The target is a DUF47 family protein from Actinomycetota.

Target sequence: MGIRDFIHFLEEHQDRLKRSQSLSDEEREETLREAETMVGMADAAIRELESVIVNRRLNLPEEHAVRFAQDVFLYLREEEEKIKEALREPAPRDAAEGPL

Starting nanobody, numbered sequentially along the chain: QVQLQESGGGLVQAGGSLRLSCAASGSIADVKFATWYRQAPGKQREWVATMLREGSKFYASSVEGRFTLSRDNAKNTVYLQMNSLKPEDTAVYYCNLKKDGRSYWGQGTQVTVSS

The two are predicted to dock like this:
């Protein structure tokens, strides 16, 4: 599984978030579970890449490439955390706006 | 319409091992994600491990090196081998399979690790 697959899932979750007021409770819970799983997999990938840095004798370009990949997974992880936070909070429409 | 049945939980002493099974009523060869979660009393559900269709495996840091995912497509079953169990591993373990844009859940299996 590569970075492209993570981006695809993040985009799907971002699309669902745009429709969050129309999501069923089941769809919201499913999206939260999937985002939690993507965060977990990104964390695991970051740890594996750190192990490569620590346990392998990498030259400078190789170490830079591995750290760049870690930064990409960290970005994807943080975006999925934002999805989780947004879905756990009430939609902005629960503000005290009167009927039309 | 995939039905899942989890099994293999039970009571074990710390340092022991258990193997959880998640048996599906249909093919799992095209399952995109096979995931184990756990929930201990009074705590939020926790991601444990995920296996992708191509066989890549990911583990939470709390279980890495102790737990191992595997599957047997001929038996439509995903396994979680749990070694070096700790009291902190005590929880209900849930299997989730994502297939064809749908998620399927088992009922959970209790794992209790005594000190």

All structures and binding effects described here were predicted by computer, and none was measured at the bench.

## Variant 1: Phe58→Asp

Phe58, in the binder's CDR2 loop, rested against the target's helical Met41 and Ala44. Swapping it for aspartate was predicted to weaken binding greatly, so the starting design remained the template for further swaps. No reliable binding pose emerged, probably because a short, charged side chain suits this nonpolar patch poorly.

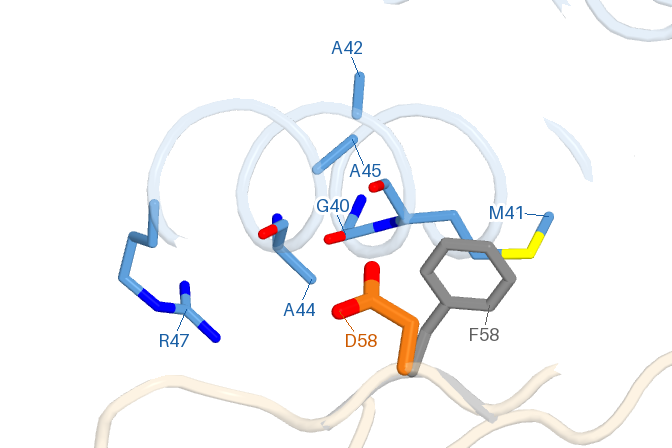
Phe58→Asp laid onto the template's pose, with the old side chain gray, the new one orange, and target residues including Met41, Ala44 and Ala45 blue. Throughout, dashed lines are the polar contacts of just the one model drawn; a bond that most other predictions lack is treated as absent in the text.

## Variant 2: Phe58→Trp

The same phenylalanine, lying on target Met41 and Ala44, became the larger aromatic tryptophan. This variant came out far behind in the prediction and could not be placed with confidence. The double ring may have been too broad for the site.

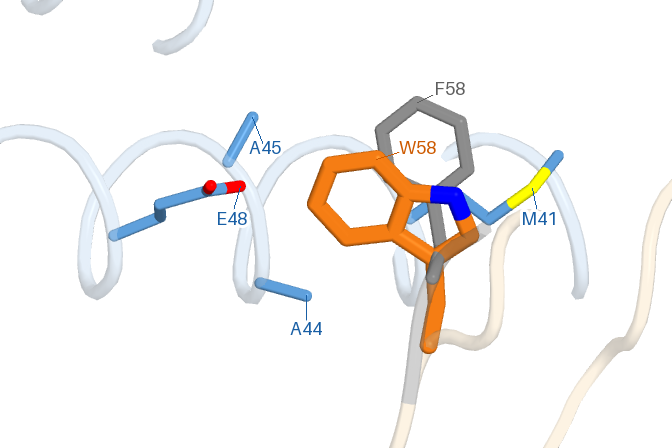
Phe58→Trp beside target Met41, Ala44, Ala45 and Glu48.

## Variant 3: Tyr59→Lys

Lysine replaced CDR2's Tyr59, whose backbone hydrogen-bonded to target Arg47. Predicted binding was essentially unchanged, and the swap was not kept. The bond survived, as might be expected of a contact made by the main chain.

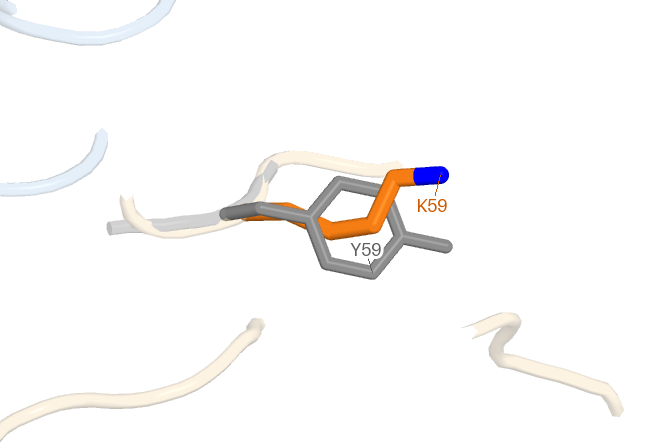
Tyr59→Lys, with no target residue near enough to draw.

## Variant 4: Phe58→Leu

Leucine, nonpolar but not aromatic, took the place of the binder's ring over target Met41 and Ala44. The swap was predicted to diminish binding and was dropped. The pose became uncertain, suggesting that this patch needs a flat ring as well as hydrophobicity.

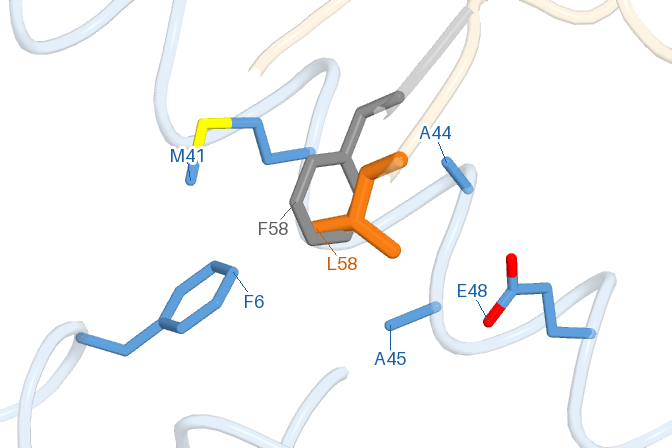
Phe58→Leu among target residues including Phe6, Met41 and Ala44.

## Variant 5: Thr50→Gln

Thr50 in CDR2, nestled against target Thr37 and Met41, was changed to glutamine. Predicted binding weakened sharply, and threonine stayed. No dependable pose was found; a longer polar side chain may not fit so close to the target helix.

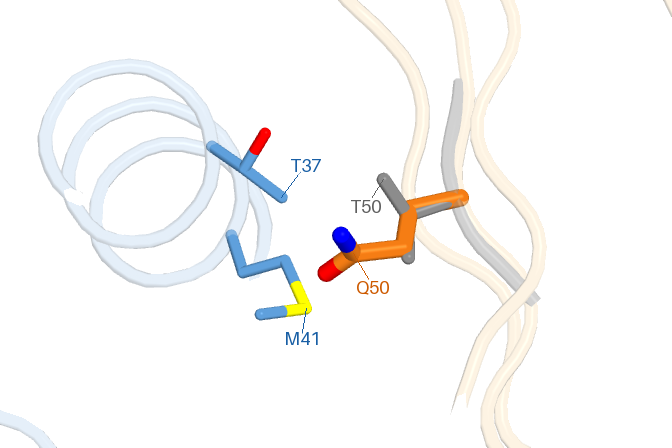
Thr50→Gln overlaid on the template's pose, with target Thr37 and Met41.

## Variant 6: Leu52→Val

CDR2's Leu52, which touched target Met1 and Met41, was shortened to valine. The variant came out level in the prediction, leaving the template as it was. Valine reached Met1 but not Met41, and binder Phe33 lost touch with target Met38, so those lost contacts appeared dispensable.

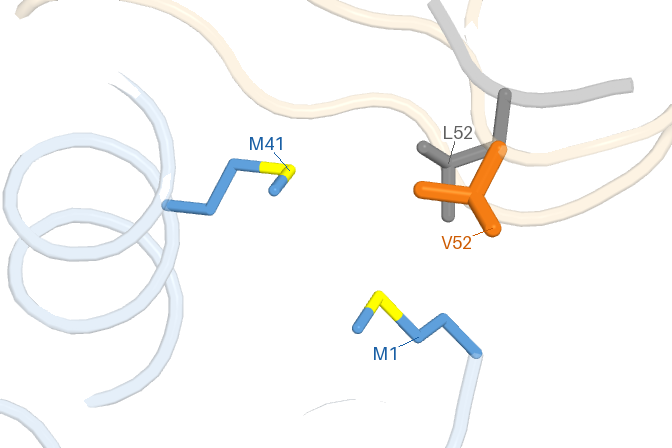
Leu52→Val near target Met1 and Met41.

## Variant 7: Phe58→Glu

Glutamate replaced the binder phenylalanine that covered target Met41 and Ala44. In the prediction it fell behind the template, with no trustworthy pose. As with aspartate, the likely cost was trading a ring for a charge on a nonpolar surface.

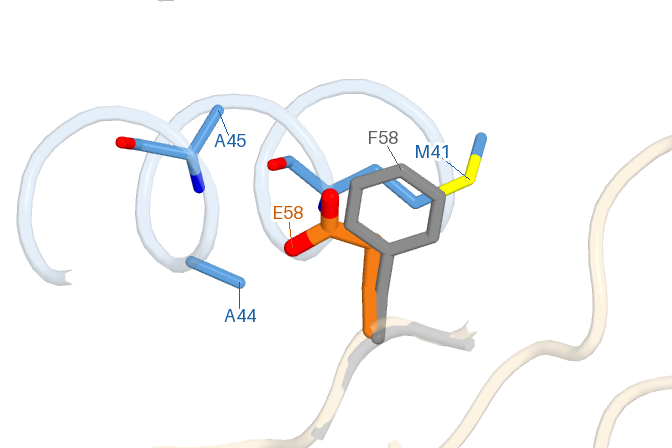
Phe58→Glu superimposed on the template's pose, with target Met41, Ala44 and Ala45.

## Variant 8: Ser56→Phe

Ser56 in CDR2 only grazed target Met1. Putting phenylalanine there was predicted to diminish binding severely, so serine was retained. The complex could not be modelled reliably, perhaps because the ring crowded the target's N-terminus.

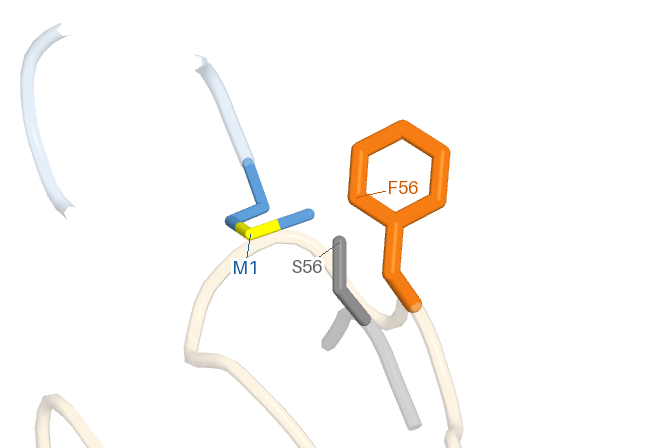
Ser56→Phe next to target Met1.

## Variant 9: Thr35→Asn

Thr35 in CDR1, in faint contact with target Thr37, became asparagine. Predicted binding hardly moved, and the template stood. Asparagine touched Thr37 just as lightly, while binder Ser103 lost its hydrogen bond to target Glu30 at no evident cost.

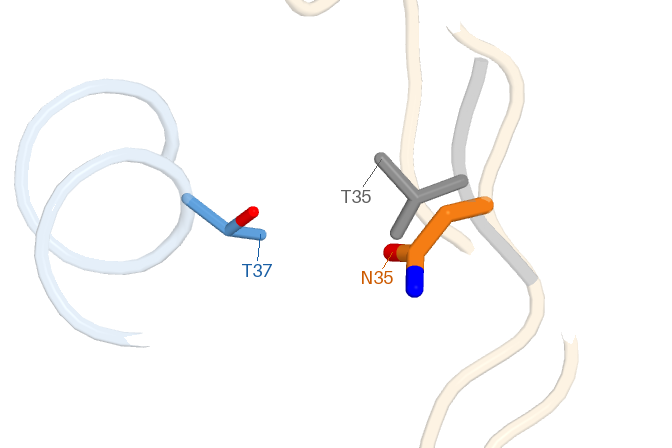
Thr35→Asn beside target Thr37.

## Variant 10: Glu54→Gly

Glu54 in CDR2 hydrogen-bonded to the backbone of target Met1. Swapping it for glycine made no real difference to predicted binding and was not carried forward. Glycine had no lasting contact with the target, implying that the bond had contributed little.

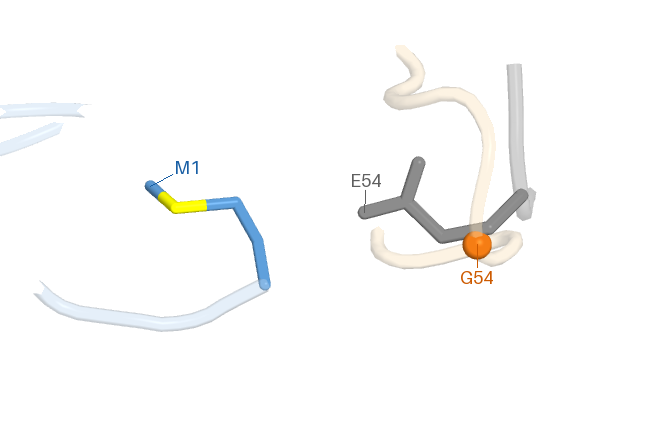
Glu54→Gly near target Met1.

## Variant 11: Leu52→Phe

The binder leucine touching target Met1 and Met41 was enlarged to phenylalanine. The prediction put this variant far behind the template, and its pose was unresolved. Since the smaller valine had been tolerated, excess bulk was a plausible cause.

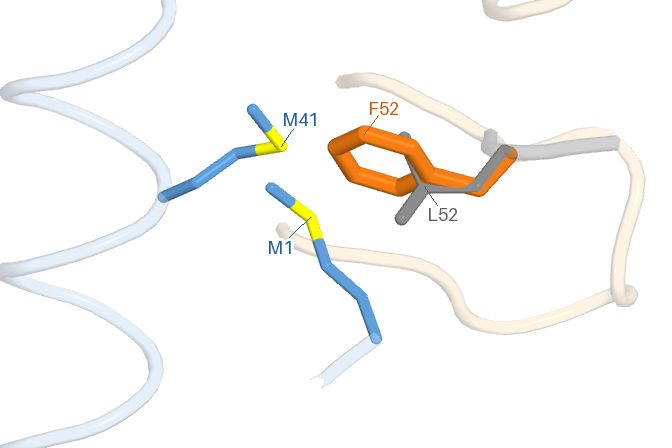
Leu52→Phe laid onto the template's pose, with target Met1 and Met41.

## Variant 12: Thr50→Ile

Isoleucine, branched like threonine, replaced binder Thr50 against target Thr37 and Met41. It was predicted to weaken binding greatly and was discarded. With no convincing pose to inspect, either the extra size or the missing hydroxyl could have been responsible.

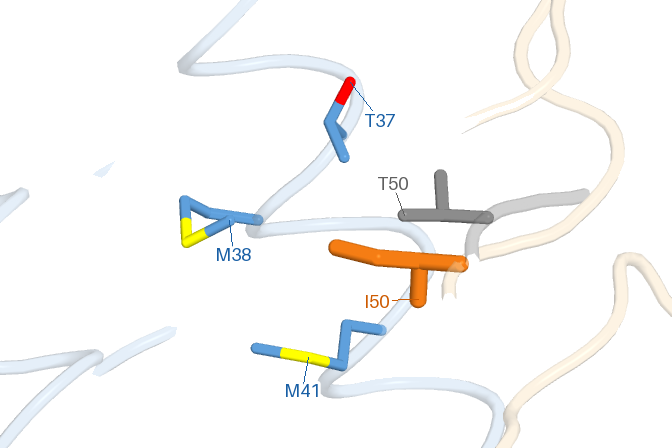
Thr50→Ile with target Thr37, Met38 and Met41.

## Variant 13: Ser103→Asn

Ser103 in CDR3, hydrogen-bonded to target Glu30, was changed to asparagine. The swap was predicted to strengthen binding greatly, and this variant became the template.

Asn103 hydrogen-bonded to target Glu30, Arg33 and Glu34. Its amide reaches farther than a serine hydroxyl and has separate donor and acceptor groups, which probably suited this cluster of mixed charges. Elsewhere, binder Tyr37 gained packing against target Arg33, as did binder Phe58 against target Ala45. Binder Thr50 lost contact with target Thr37, and binder Glu54 came near the similarly charged target Asp5.

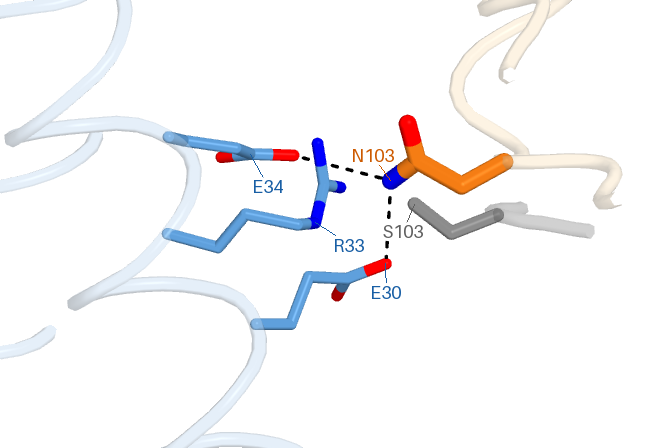
Ser103→Asn with target Glu30, Arg33 and Glu34.

## Variant 14: Ser56→Tyr

Tyrosine replaced binder Ser56, which still just brushed target Met1. The variant came out behind the new template in the prediction. Tyrosine made no firmer contact with Met1, and binder Phe58 lost its packing against target Ala45. As with phenylalanine here, a large ring may have disturbed how CDR2 sat.

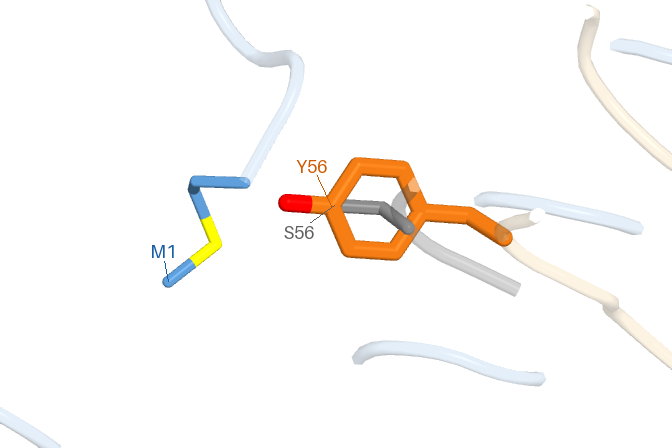
Ser56→Tyr beside target Met1.

## Variant 15: Thr50→Val

Binder Thr50, now resting on target Met41 alone, became valine, exchanging a hydroxyl for a methyl group. Predicted binding diminished steeply, so the swap was dropped. Again there was no reliable pose. Because valine is nearly threonine's size, the losses at this position pointed to a precisely placed hydroxyl, although no hydrogen bond to the target explained its role.

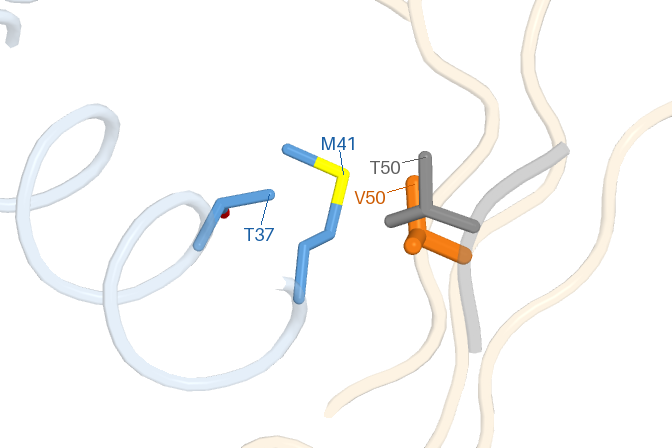
Thr50→Val near target Thr37 and Met41.

## Variant 16: Glu54→Ile

Binder Glu54, whose negative charge lay near target Asp5, was swapped for isoleucine. Binding was predicted to stay about the same, and glutamate remained. Isoleucine only skimmed target Met1 and Gly2, and removing the possible repulsion seemed to matter little.

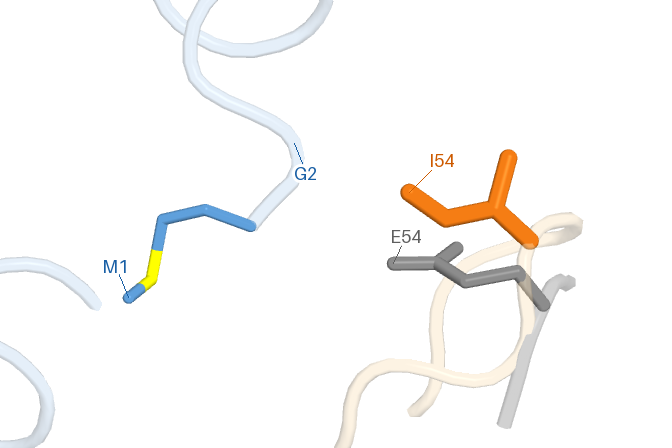
Glu54→Ile with target Met1 and Gly2.

## Variant 17: Phe58→Tyr

In the template, binder Phe58 lay against target Met1, Met41, Ala44 and Ala45. Changing it to tyrosine was predicted to boost binding, and the swap joined Asn103 in the template.

Tyr58 kept the packing on target Met41, Ala44 and Ala45, added Phe6, and hydrogen-bonded to the backbone of Met1. Unlike the earlier replacements, it preserved the single flat ring, and its hydroxyl probably helped by tethering the target's N-terminus.

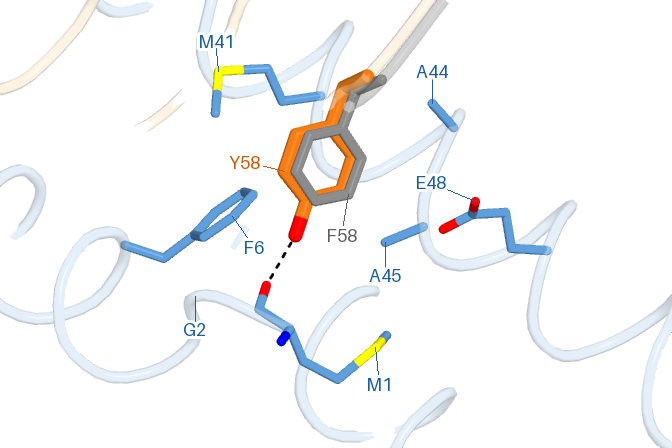
Phe58→Tyr among target residues including Met1, Phe6, Met41, Ala44 and Ala45.

## Variant 18: Gly101→Glu

Gly101 in CDR3, which had no persistent contact with the target, became glutamate. The prediction was a near tie, so glycine stayed. Glutamate found no steady partner either, suggesting that this position lay outside the interface.

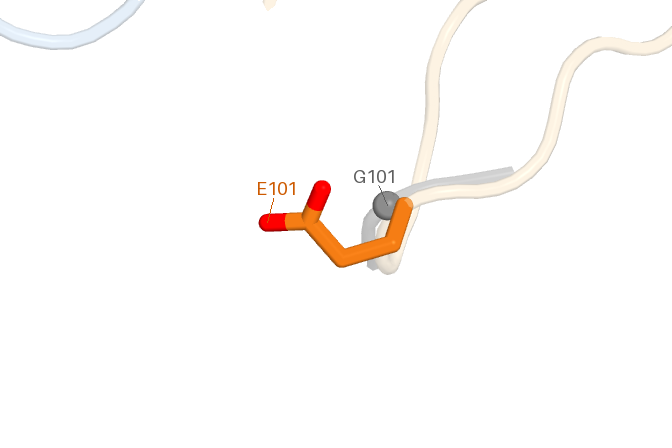
Gly101→Glu, with no target residue close enough to show.

## Variant 19: Phe33→Val

Phe33 in CDR1, which pressed against target Phe9, Met38 and Met41, was trimmed to valine. This variant came out ahead in the prediction and became the template. Valine touched only Phe9, so the contacts did not explain the gain. A smaller side chain may have let its neighbours settle more easily.

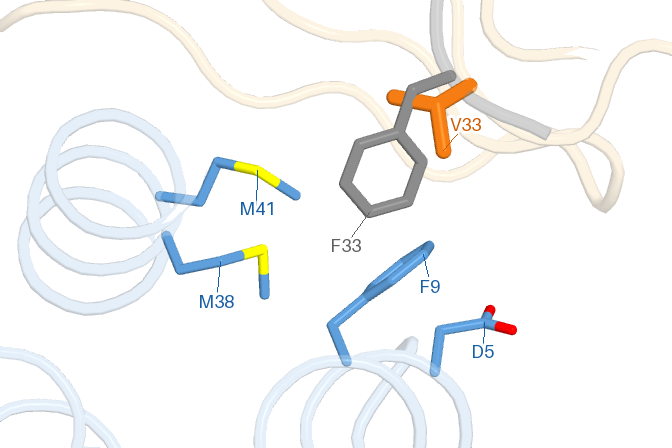
Phe33→Val with target Asp5, Phe9, Met38 and Met41.

## What this target wants from a binder

The best design combined Ser103→Asn, Phe58→Tyr and Phe33→Val. It came out far ahead of the starting nanobody in the prediction, with a confidently modelled interface.

Final sequence: QVQLQESGGGLVQAGGSLRLSCAASGSIADVKVATWYRQAPGKQREWVATMLREGSKYYASSVEGRFTLSRDNAKNTVYLQMNSLKPEDTAVYYCNLKKDGRNYWGQGTQVTVSS

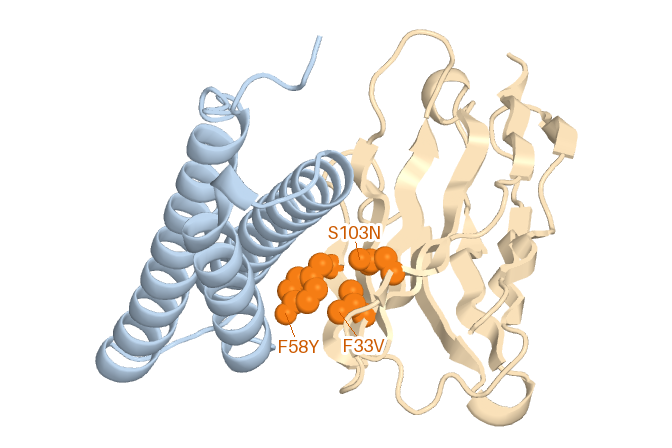
The whole final complex, with the target pale blue, the binder pale orange and the side chains that differ from the start as orange spheres.

The predictions favored a single aromatic ring at binder position 58 to cover target Met41, Ala44 and Ala45, ideally tyrosine, which also reached the Met1 backbone. At binder position 103 they favored asparagine's amide, facing target Glu30, Arg33 and Glu34. They also preferred compact side chains on the binder: threonine at 50, valine at 33, and leucine or valine at 52.

Other binder contacts were never varied, so their importance remained untested. Trp47 lay on target Thr37, Gly40 and Met41, while binder Tyr37 and Trp105 met target Arg33. Salt bridges linked binder Arg45 to target Glu36, binder Glu64 to target Arg47, and binder Lys98 to target Glu12 and Glu34.

The swaps tried at binder positions 35, 54, 59 and 101 made little predicted difference. The predictions argued against acidic residues, leucine or tryptophan at 58, bulky rings at 52 or 56, and replacing Thr50, even with a side chain of similar shape.